The target is a DUF5594 domain-containing protein from Burkholderia.

Target sequence: MNPDVRARFETEFAPRIAARVLGLYQPGEVRVDVVPHDGQGSPTCVDVIGLTSTVGLPNRLNARLAWRDDAIDGLLAEPDRSRFDRYLAALPVTIERWQMELPVDFSTRTQRDREILIGDLDFDA

Starting nanobody (VHH), numbered sequentially along the chain: QLQLVESGGGLVQAGGSMRLSCAASRNINSYWMGWHRQAPGKQRELVAKIGHDLTKYADSVKGRFTISRDNTKNTVYLQMNSLKVEDTAVYYCAATFLLVGFTYWGQGTQVTVSS

In silico complex, binder last:
């Protein structure tokens, strides 16, 4: 992925994903950050940080969303934003399906479990 | 803090049916909801879980148990049909945030299936 595609993703798309994820929670439960790529191989991420003792691990990273490079390239190559808008609308279901296929069963995790990175996403709704 | 209260357990004959309910103290829209069970001397095991529209069942209960949710009542249900003696356990309601690995547990409700 070339730097211009990455920069556009970080400024134009990732903030909208972060806003959609934030909207899944009640006010004050989490913070959702766009974390820029580090220029050394770390991808652009959308991070979910718990803010209270009633939501995940308080004041700590709880989930890190990342997308495949080929999915970002494909997204930025498309002139019509309607696919991305559909992706955003379906985001809770899409993430839920991805999360259910992970080797970690979230229903048995405790507050002592480490953060989980949720990567390798695409933009199919 | 999210509190979960199970109800509906009790004694039932094999082949019978029972419905468990789990009332949450607040909105559950951002939670995966589920039921787990623990028989004496055994590990707690997943029975069923439900997200927005996805469900998953343990192989041992598939086709006999149905999980459902009513987000307007902050309640999750487990309909258990064709009950077997091996279904005897304490059943626990669980809630896990989507994208977050923290889980809240109820206190449990006893289900006893007699032959």
């Amino acid at each position: 992925m070339n730097p211009d595609v990455r920069a556009r993703f970080e400024t134009e798309f990732a903030p909208r994903i972060a806003a959609r994820v934030l909207g899944l929670y009640q006010p004050g439960e989490v913070r959702v950050d766009v974390v820029p790529h580090d220029g050394q191989g770390s991808p652009t991420c959308v991070d979910v940080i718990g803010l209270t003792s009633t939501v995940g691990l308080p004041n700590r990273l709880n989930a890190r969303l990342a997308w495949r490079d080929d999915a970002i390239d494909g997204l930025l190559a498309e002139p019509d934003r309607s696919r991305f808008d559909r992706y955003l609308a379906a985001l809770p279901v899409t993430i839920e399906r991805w999360q259910m296929e992970l080797p970690v069963d979230f229903s048995t995790r405790t507050q002592r479990d480490r953060e989980i990175l949720i990567g390798d996403l695409d933009f199919d709704a | 803090q999210l509190q979960l209260v199970e109800s509906g357990g009790g004694l039932v004959q094999a082949g019978g049916s029972m419905r468990l309910s789990c009332a949450a103290s607040r909105n559950i829209n951002s939670y995966w909801m589920g039921w787990h069970r623990q028989a004496p001397g055994k590990q707690r095991e997943l029975v069923a879980k439900i997200g927005h529209d996805l469900t998953k069942y343990a192989d041992s209960v598939k086709g006999r148990f149905t999980i459902s949710r009513d987000n307007t009542k902050n309640t999750v249900y487990l309909q258990m049909n064709s009950l077997k003696v091996e279904d005897t356990a304490v059943y626990y309601c669980a809630a896990t945030f989507l994208l977050v690995g923290f889980t809240y547990w109820g206190q449990g409700t006893q289900v006893t299936v007699s032959s």

Every structure and binding effect described here is computed rather than measured.

The first candidate, with glycine in place of Leu99 and alanine in place of Gly101 in the binder's CDR3 loop, is predicted to bind worse than the starting design. Leu99 lies against target Leu65 and Ile95 and forms a backbone hydrogen bond with target Gln99, while Gly101 only grazes target Phe106 and Arg109. The candidate cannot be placed reliably on the target. Losing the leucine side chain is a plausible cost, but the two mutations are not separated. The starting design remains the current lead.

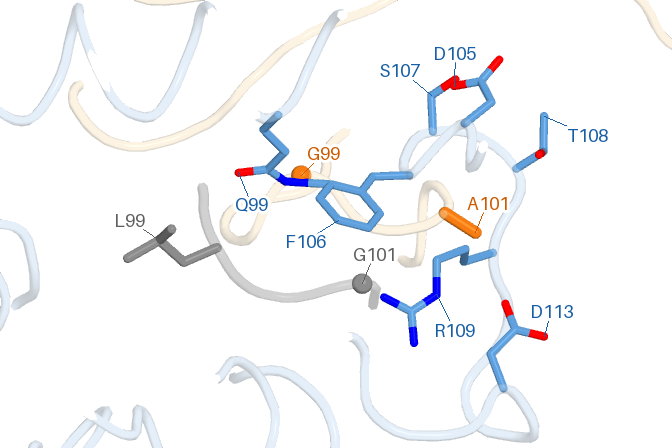
Glycine in place of Leu99 and alanine in place of Gly101, overlaid on the earlier pose near target Gln99, Phe106 and Arg109, with old side chains gray, new ones orange and target residues blue. The close-ups each come from a single predicted structure, whose polar contacts are dashed; a bond that most other predictions lack is treated as absent in the text.

Phenylalanine in place of Lys56, in CDR2, weakens predicted binding. Lys56 rests against target Met100, presumably through its flexible hydrocarbon stem. The candidate has no dependable modelled structure, so a poorer fit of the rigid ring is only an inference.

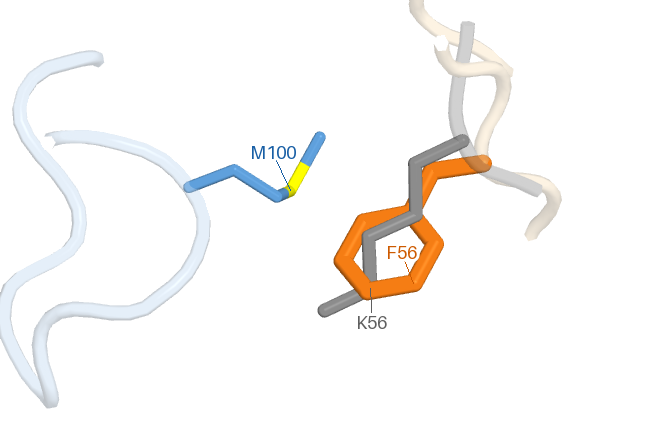
Phenylalanine in place of Lys56, shown with target Met100.

By the model's reckoning, the candidate with tryptophan in place of Leu99 is a weaker binder than the current lead. Its position on the target is uncertain. Tryptophan keeps the site hydrophobic, so its bulk may be what suits the space beside target Leu65 and Ile95 less well.

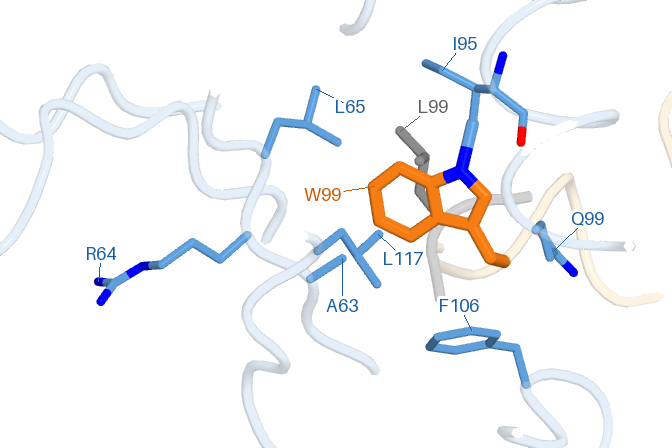
Tryptophan in place of Leu99, shown with target Leu65, Ile95, Gln99 and Phe106.

For lysine in place of Thr103, in CDR3, the computed outcome is a loss in target engagement. Thr103 hydrogen bonds to the backbone of target Ser107. A long, charged side chain may be unable to reproduce that short-range bond, although the lysine's own contacts are unresolved.

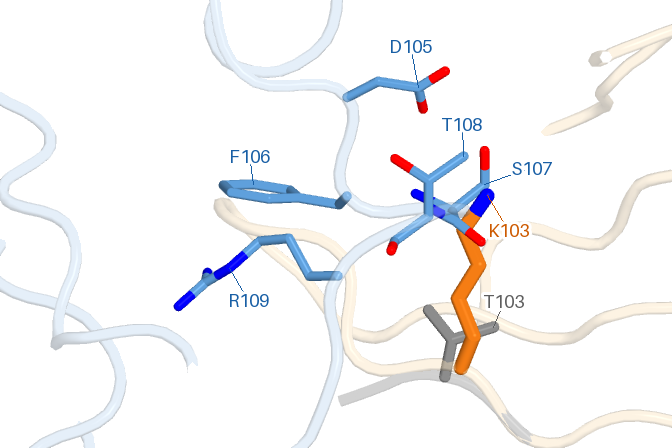
Lysine in place of Thr103, overlaid on the earlier pose near target Phe106, Ser107 and Arg109.

Arginine in place of Ser30, in CDR1, hurts modelled binding. In the current lead, Ser30 only brushes target Leu24 and Tyr25, and the candidate yields no trustworthy complex. These faint contacts do not explain the result.

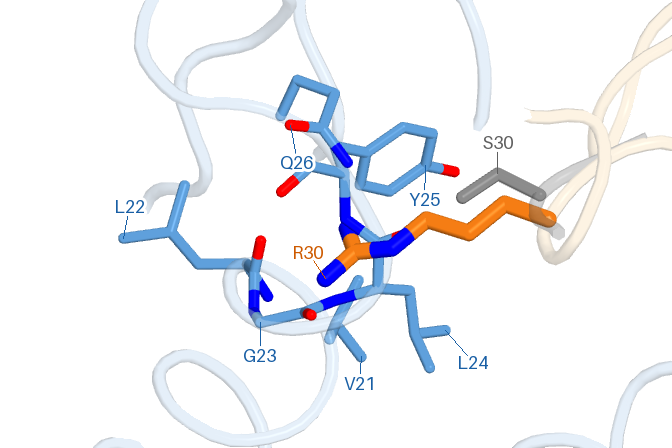
Arginine in place of Ser30, overlaid on the earlier pose near target Leu24, Tyr25 and Gln26.

With isoleucine in place of Leu98 and serine in place of Leu99, the predicted interaction loses strength against the current lead. Binder Leu98 makes a backbone hydrogen bond with target Tyr25, and whether it survives is unknown because the new arrangement is uncertain. A small polar serine seems ill suited to target Leu65 and Ile95, but either mutation could be responsible.

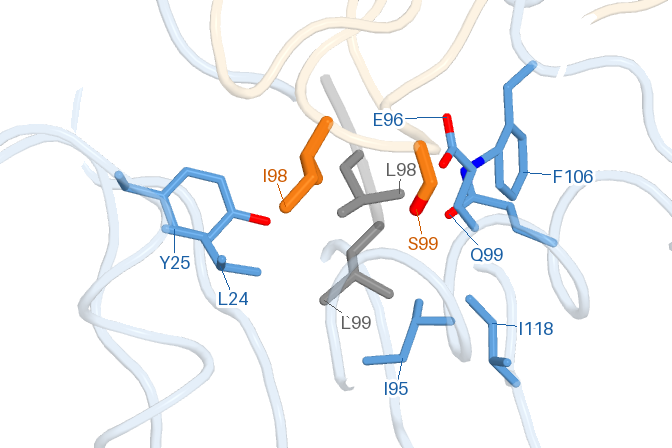
Isoleucine in place of Leu98 and serine in place of Leu99, overlaid on the earlier pose near target Tyr25, Ile95 and Gln99.

The candidate with valine in place of Leu99 is compared with the current lead, and its predicted binding is judged worse. No reliable placement emerges, but valine may be too short to reach target Leu65 and Ile95 as leucine does. Together with the tryptophan result, this suggests that size and shape matter here as well as hydrophobicity.

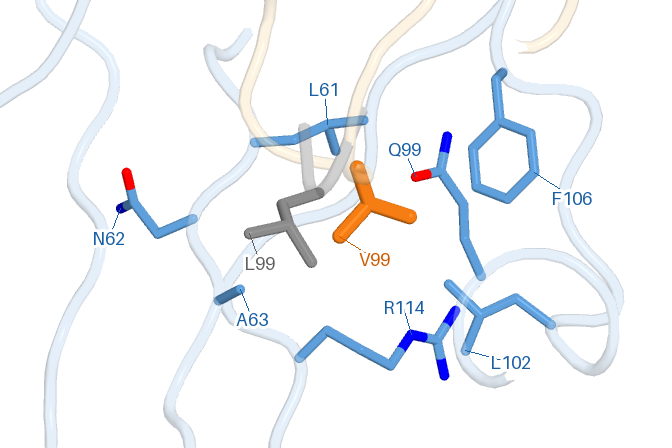
Valine in place of Leu99, shown with target Ala63, Gln99 and Phe106.

Aspartate in place of Leu54, in CDR2, is expected to weaken binding. Leu54 lies across target Glu96, Arg97 and Met100. Aspartate offers less nonpolar surface and would bring a negative charge near Glu96. Either could matter, though the candidate's structure is too uncertain to tell.

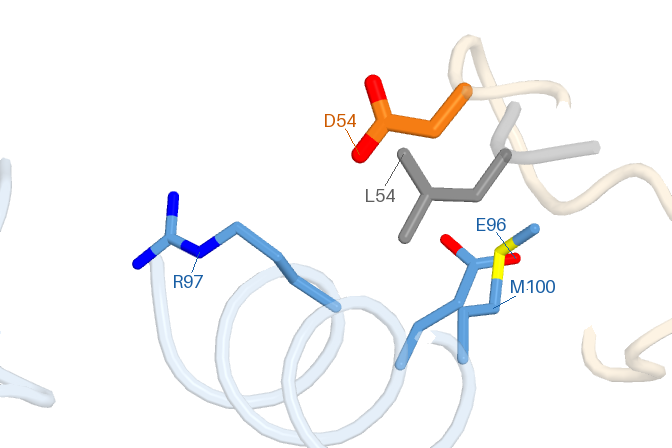
Aspartate in place of Leu54, shown with target Glu96, Arg97 and Met100.

The model rates the candidate with tryptophan in place of Ser30 and histidine in place of Leu99 a weaker binder than the current lead. The first mutation adds bulk near target Leu24 and Tyr25, and the second puts a polar ring where leucine meets target Leu65 and Ile95. The new contacts are undetermined, and the loss cannot be assigned to either mutation alone.

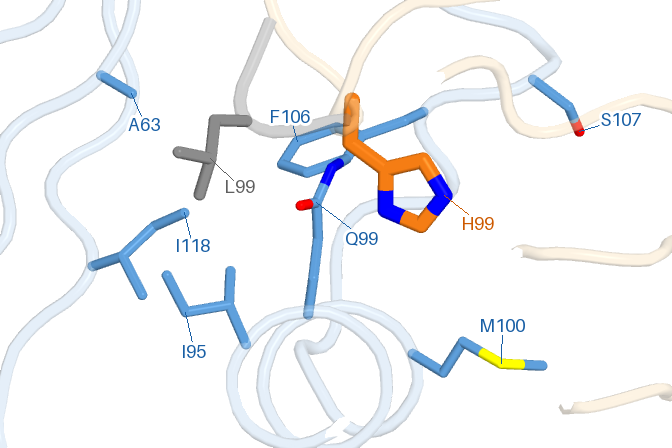
Histidine in place of Leu99, overlaid on the earlier pose near target Ile95, Gln99 and Phe106.

For asparagine in place of His52, in CDR2, the predicted outcome is an improvement in target engagement. Both residues make a backbone hydrogen bond with target Glu96. The gains appear in CDR3, where binder Val100 now meets target Leu61 and binder Tyr104 hydrogen bonds to the backbone of target Val55. Asparagine may let the binder settle differently, since the local contact does not explain the benefit. This candidate becomes the current lead.

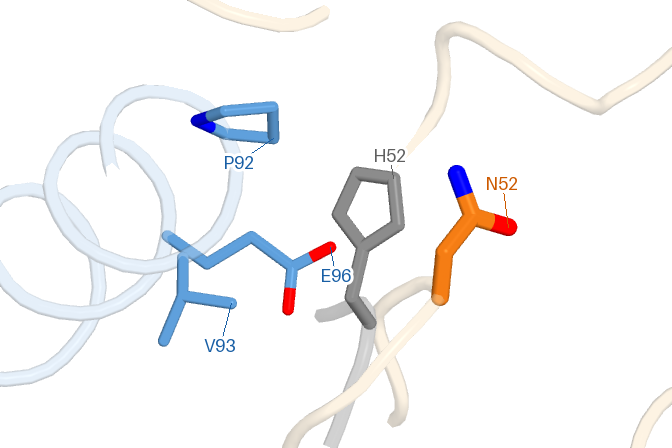
Asparagine in place of His52, shown with target Pro92, Val93 and Glu96.

Combining valine in place of Asn52 with lysine in place of Phe97 hurts predicted binding severely. In CDR3, Phe97 nestles among target Tyr25, Glu29, Val30 and Val55, while Asn52 holds the backbone bond to target Glu96. The candidate has no well-defined position. Lysine probably replaces the ring poorly in this largely nonpolar patch, despite the nearby glutamate, but the valine may contribute too.

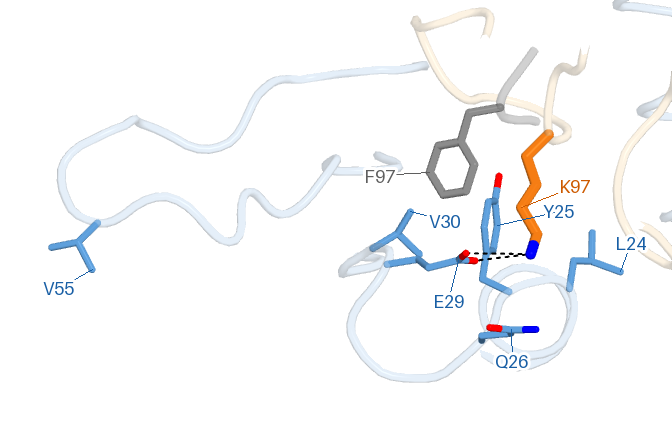
Lysine in place of Phe97, shown with target Tyr25, Glu29, Val30 and Val55.

With isoleucine in place of Gly101, the modelled interaction loses strength against the current lead. Glycine skims target Leu61 and Phe106, and isoleucine makes only marginal contact with target Val104. Binder Thr96 gains contact with target Phe106, but binder Phe97 parts from target Val30, binder Val100 leaves target Leu61, and binder Arg26 loses its hydrogen bond to the backbone of target Thr54. The branched side chain appears to disturb its loop while adding little itself.

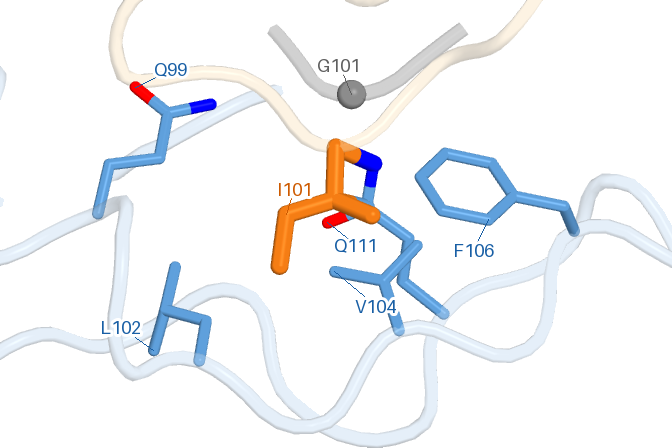
Isoleucine in place of Gly101, shown with target Val104, Phe106 and Gln111.

The candidate with histidine in place of Ser30 is set against the current lead, and its computed binding is judged worse. In this lead, Ser30 touches target Tyr25 and hydrogen bonds to target Glu29. Histidine instead meets target Leu24 and Pro92, and the binder shifts. Its Arg26 trades the bond to target Thr54 for a salt bridge with Glu29, its Asn52 and Leu98 settle against target Glu96, and its Asn27 leaves target Gln26. The new contacts apparently do not repay those lost.

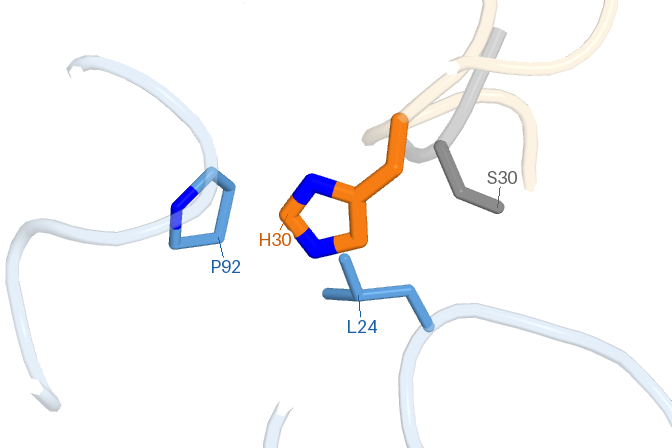
Histidine in place of Ser30, with the old binder overlaid on the new pose near target Leu24 and Pro92.

Glycine in place of Ser30, together with isoleucine in place of Asn52, weakens predicted binding. Glycine gives up the contacts with target Tyr25 and Glu29 and scarcely reaches target Leu24. Isoleucine keeps the backbone bond to target Glu96 and adds contact with target Pro92. The binder shifts again, with the same exchange at its Arg26 and the same loss at its Asn27. That resemblance hints at a positioning role for Ser30, though this pair does not isolate it.

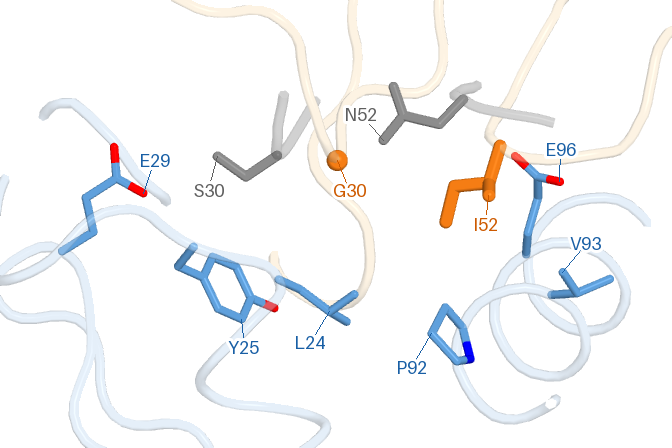
Glycine in place of Ser30 and isoleucine in place of Asn52, shown with target Tyr25, Glu29, Pro92 and Glu96.

By the model's reckoning, the candidate with tyrosine in place of Asn27 and histidine in place of Gly51 is a far weaker binder than the current lead. Asn27, in CDR1, touches and hydrogen bonds to target Gln26, while Gly51, in CDR2, lies at the edge of contact with target Glu96. Both mutations add bulk and could crowd the interface, but without a credible structure the cause stays open.

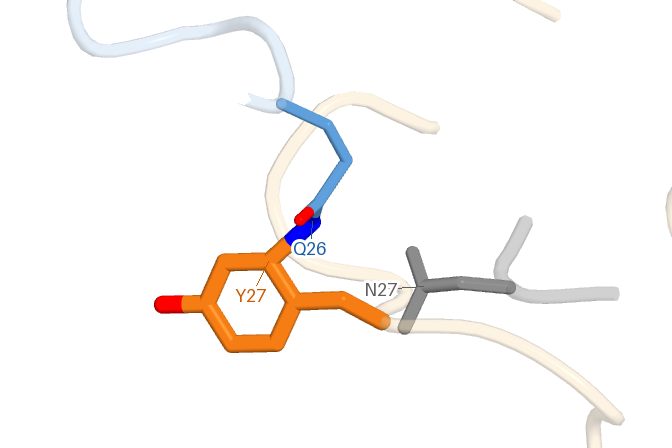
Tyrosine in place of Asn27, shown with target Gln26.

For tyrosine in place of Asp53 and glutamate in place of Phe102, the predicted outcome is a large improvement in target engagement. In CDR2, Asp53 touches target Val93 and holds a negative charge close to target Glu96. Tyrosine removes that like-charge pairing, keeps the backbone bond to Glu96 and spreads over target Pro92, Val93 and Glu96. In CDR3, Phe102 contacts target Leu57 and Leu61, whereas glutamate meets target Ser53. Binder Phe97 and Tyr104 lose their contacts with target Val55, and binder Arg26 its bond to target Thr54. Charge relief and broader packing by tyrosine offer a plausible explanation, but neither mutation is tested alone. Both carry forward in the current lead.

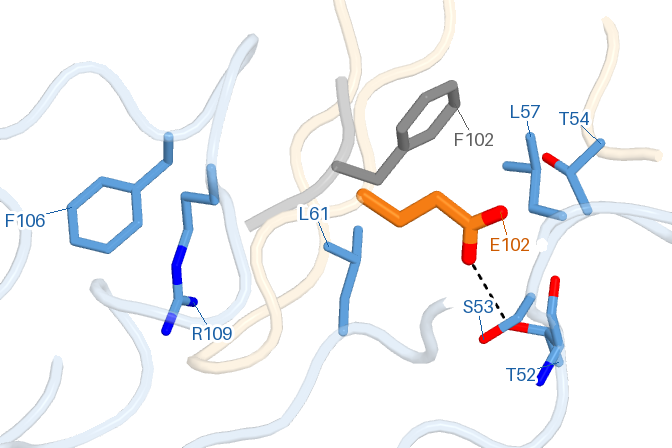
Glutamate in place of Phe102, shown with target Ser53, Leu57, Leu61 and Arg109.

Valine in place of Thr55, in CDR2, is about neutral for predicted binding. Either residue makes only glancing contact with target Met100, consistent with a minor role for this side chain. Binder Leu99 gains contact with target Val48, while binder Trp32 loses contact with target Gln99. The current lead keeps threonine.

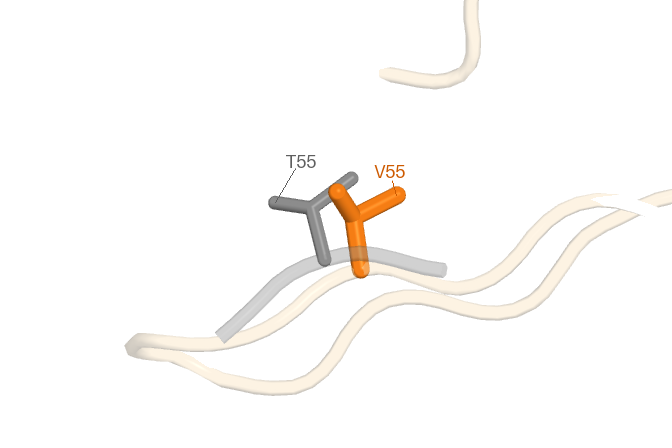
Valine in place of Thr55, with no target residue close enough to be drawn.

With isoleucine in place of Trp32, in CDR1, the modelled interaction gains strength over the current lead. Tryptophan contacts target Glu96, Gln99 and Met100, and isoleucine keeps only Gln99 and Met100. Binder Lys49, however, gains a hydrogen bond to the backbone of target Met100. The smaller hydrophobic side chain may leave room for that approach, and the mutation is retained.

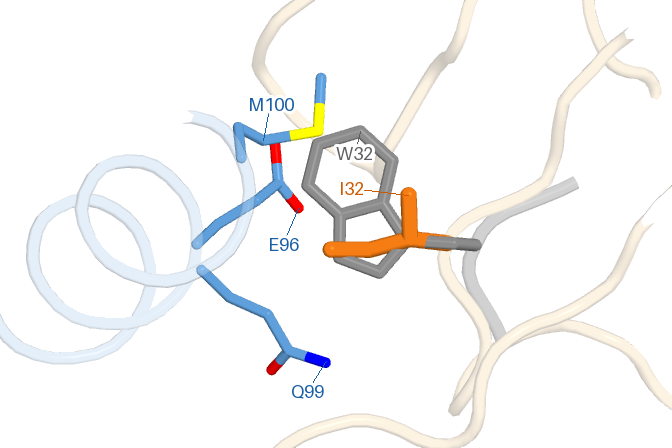
Isoleucine in place of Trp32, shown with target Glu96, Gln99 and Met100.

The best design overall carries isoleucine in place of Trp32, asparagine in place of His52, tyrosine in place of Asp53 and glutamate in place of Phe102. It is predicted to bind far better than the starting design, and its interface is modelled with confidence.

Final sequence: QLQLVESGGGLVQAGGSMRLSCAASRNINSYIMGWHRQAPGKQRELVAKIGNYLTKYADSVKGRFTISRDNTKNTVYLQMNSLKVEDTAVYYCAATFLLVGETYWGQGTQVTVSS

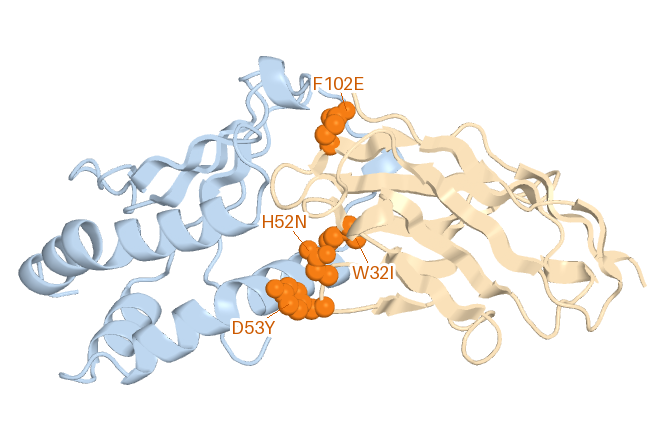
The whole final complex, with the target pale blue, the binder pale orange and the side chains that differ from the start as orange spheres.

The predictions favor a binder that covers the target's helical surface from Pro92 to Met100 with nonpolar contacts and backbone hydrogen bonds. Binder Asn52, Tyr53 and Leu54 all make backbone bonds with target Glu96. Asparagine is preferred to histidine at position 52, and aspartate is best avoided at 54 and probably at 53. Target Met100 is surrounded by binder Ile32, Lys49, Leu54 and Lys56. Larger rings are not favored there, since isoleucine outperforms tryptophan at 32 and lysine outperforms phenylalanine at 56. Binder position 55 accepts threonine or valine.

In CDR3, the predictions favor keeping the hydrophobic run: Phe97 against target Tyr25, Glu29 and Val30, Leu98 against target Leu24, Tyr25 and Ile95, Leu99 against target Ile95, and Val100 against target Leu61. The evidence is clearest for Leu99, where both a larger and a smaller hydrophobic residue fare worse on their own. Glycine is preferred to isoleucine at binder position 101, and threonine to lysine at 103. Binder Glu102 ends up beside target Leu61 and Gln111, but its separate contribution is unknown.

In CDR1, the favored residue at position 30 is a small polar serine that hydrogen bonds to target Glu29, with arginine and histidine both disfavored. The largest predicted losses come from paired mutations, so the combinations most clearly to avoid are valine at binder position 52 with lysine at 97, and tyrosine at 27 with histidine at 51.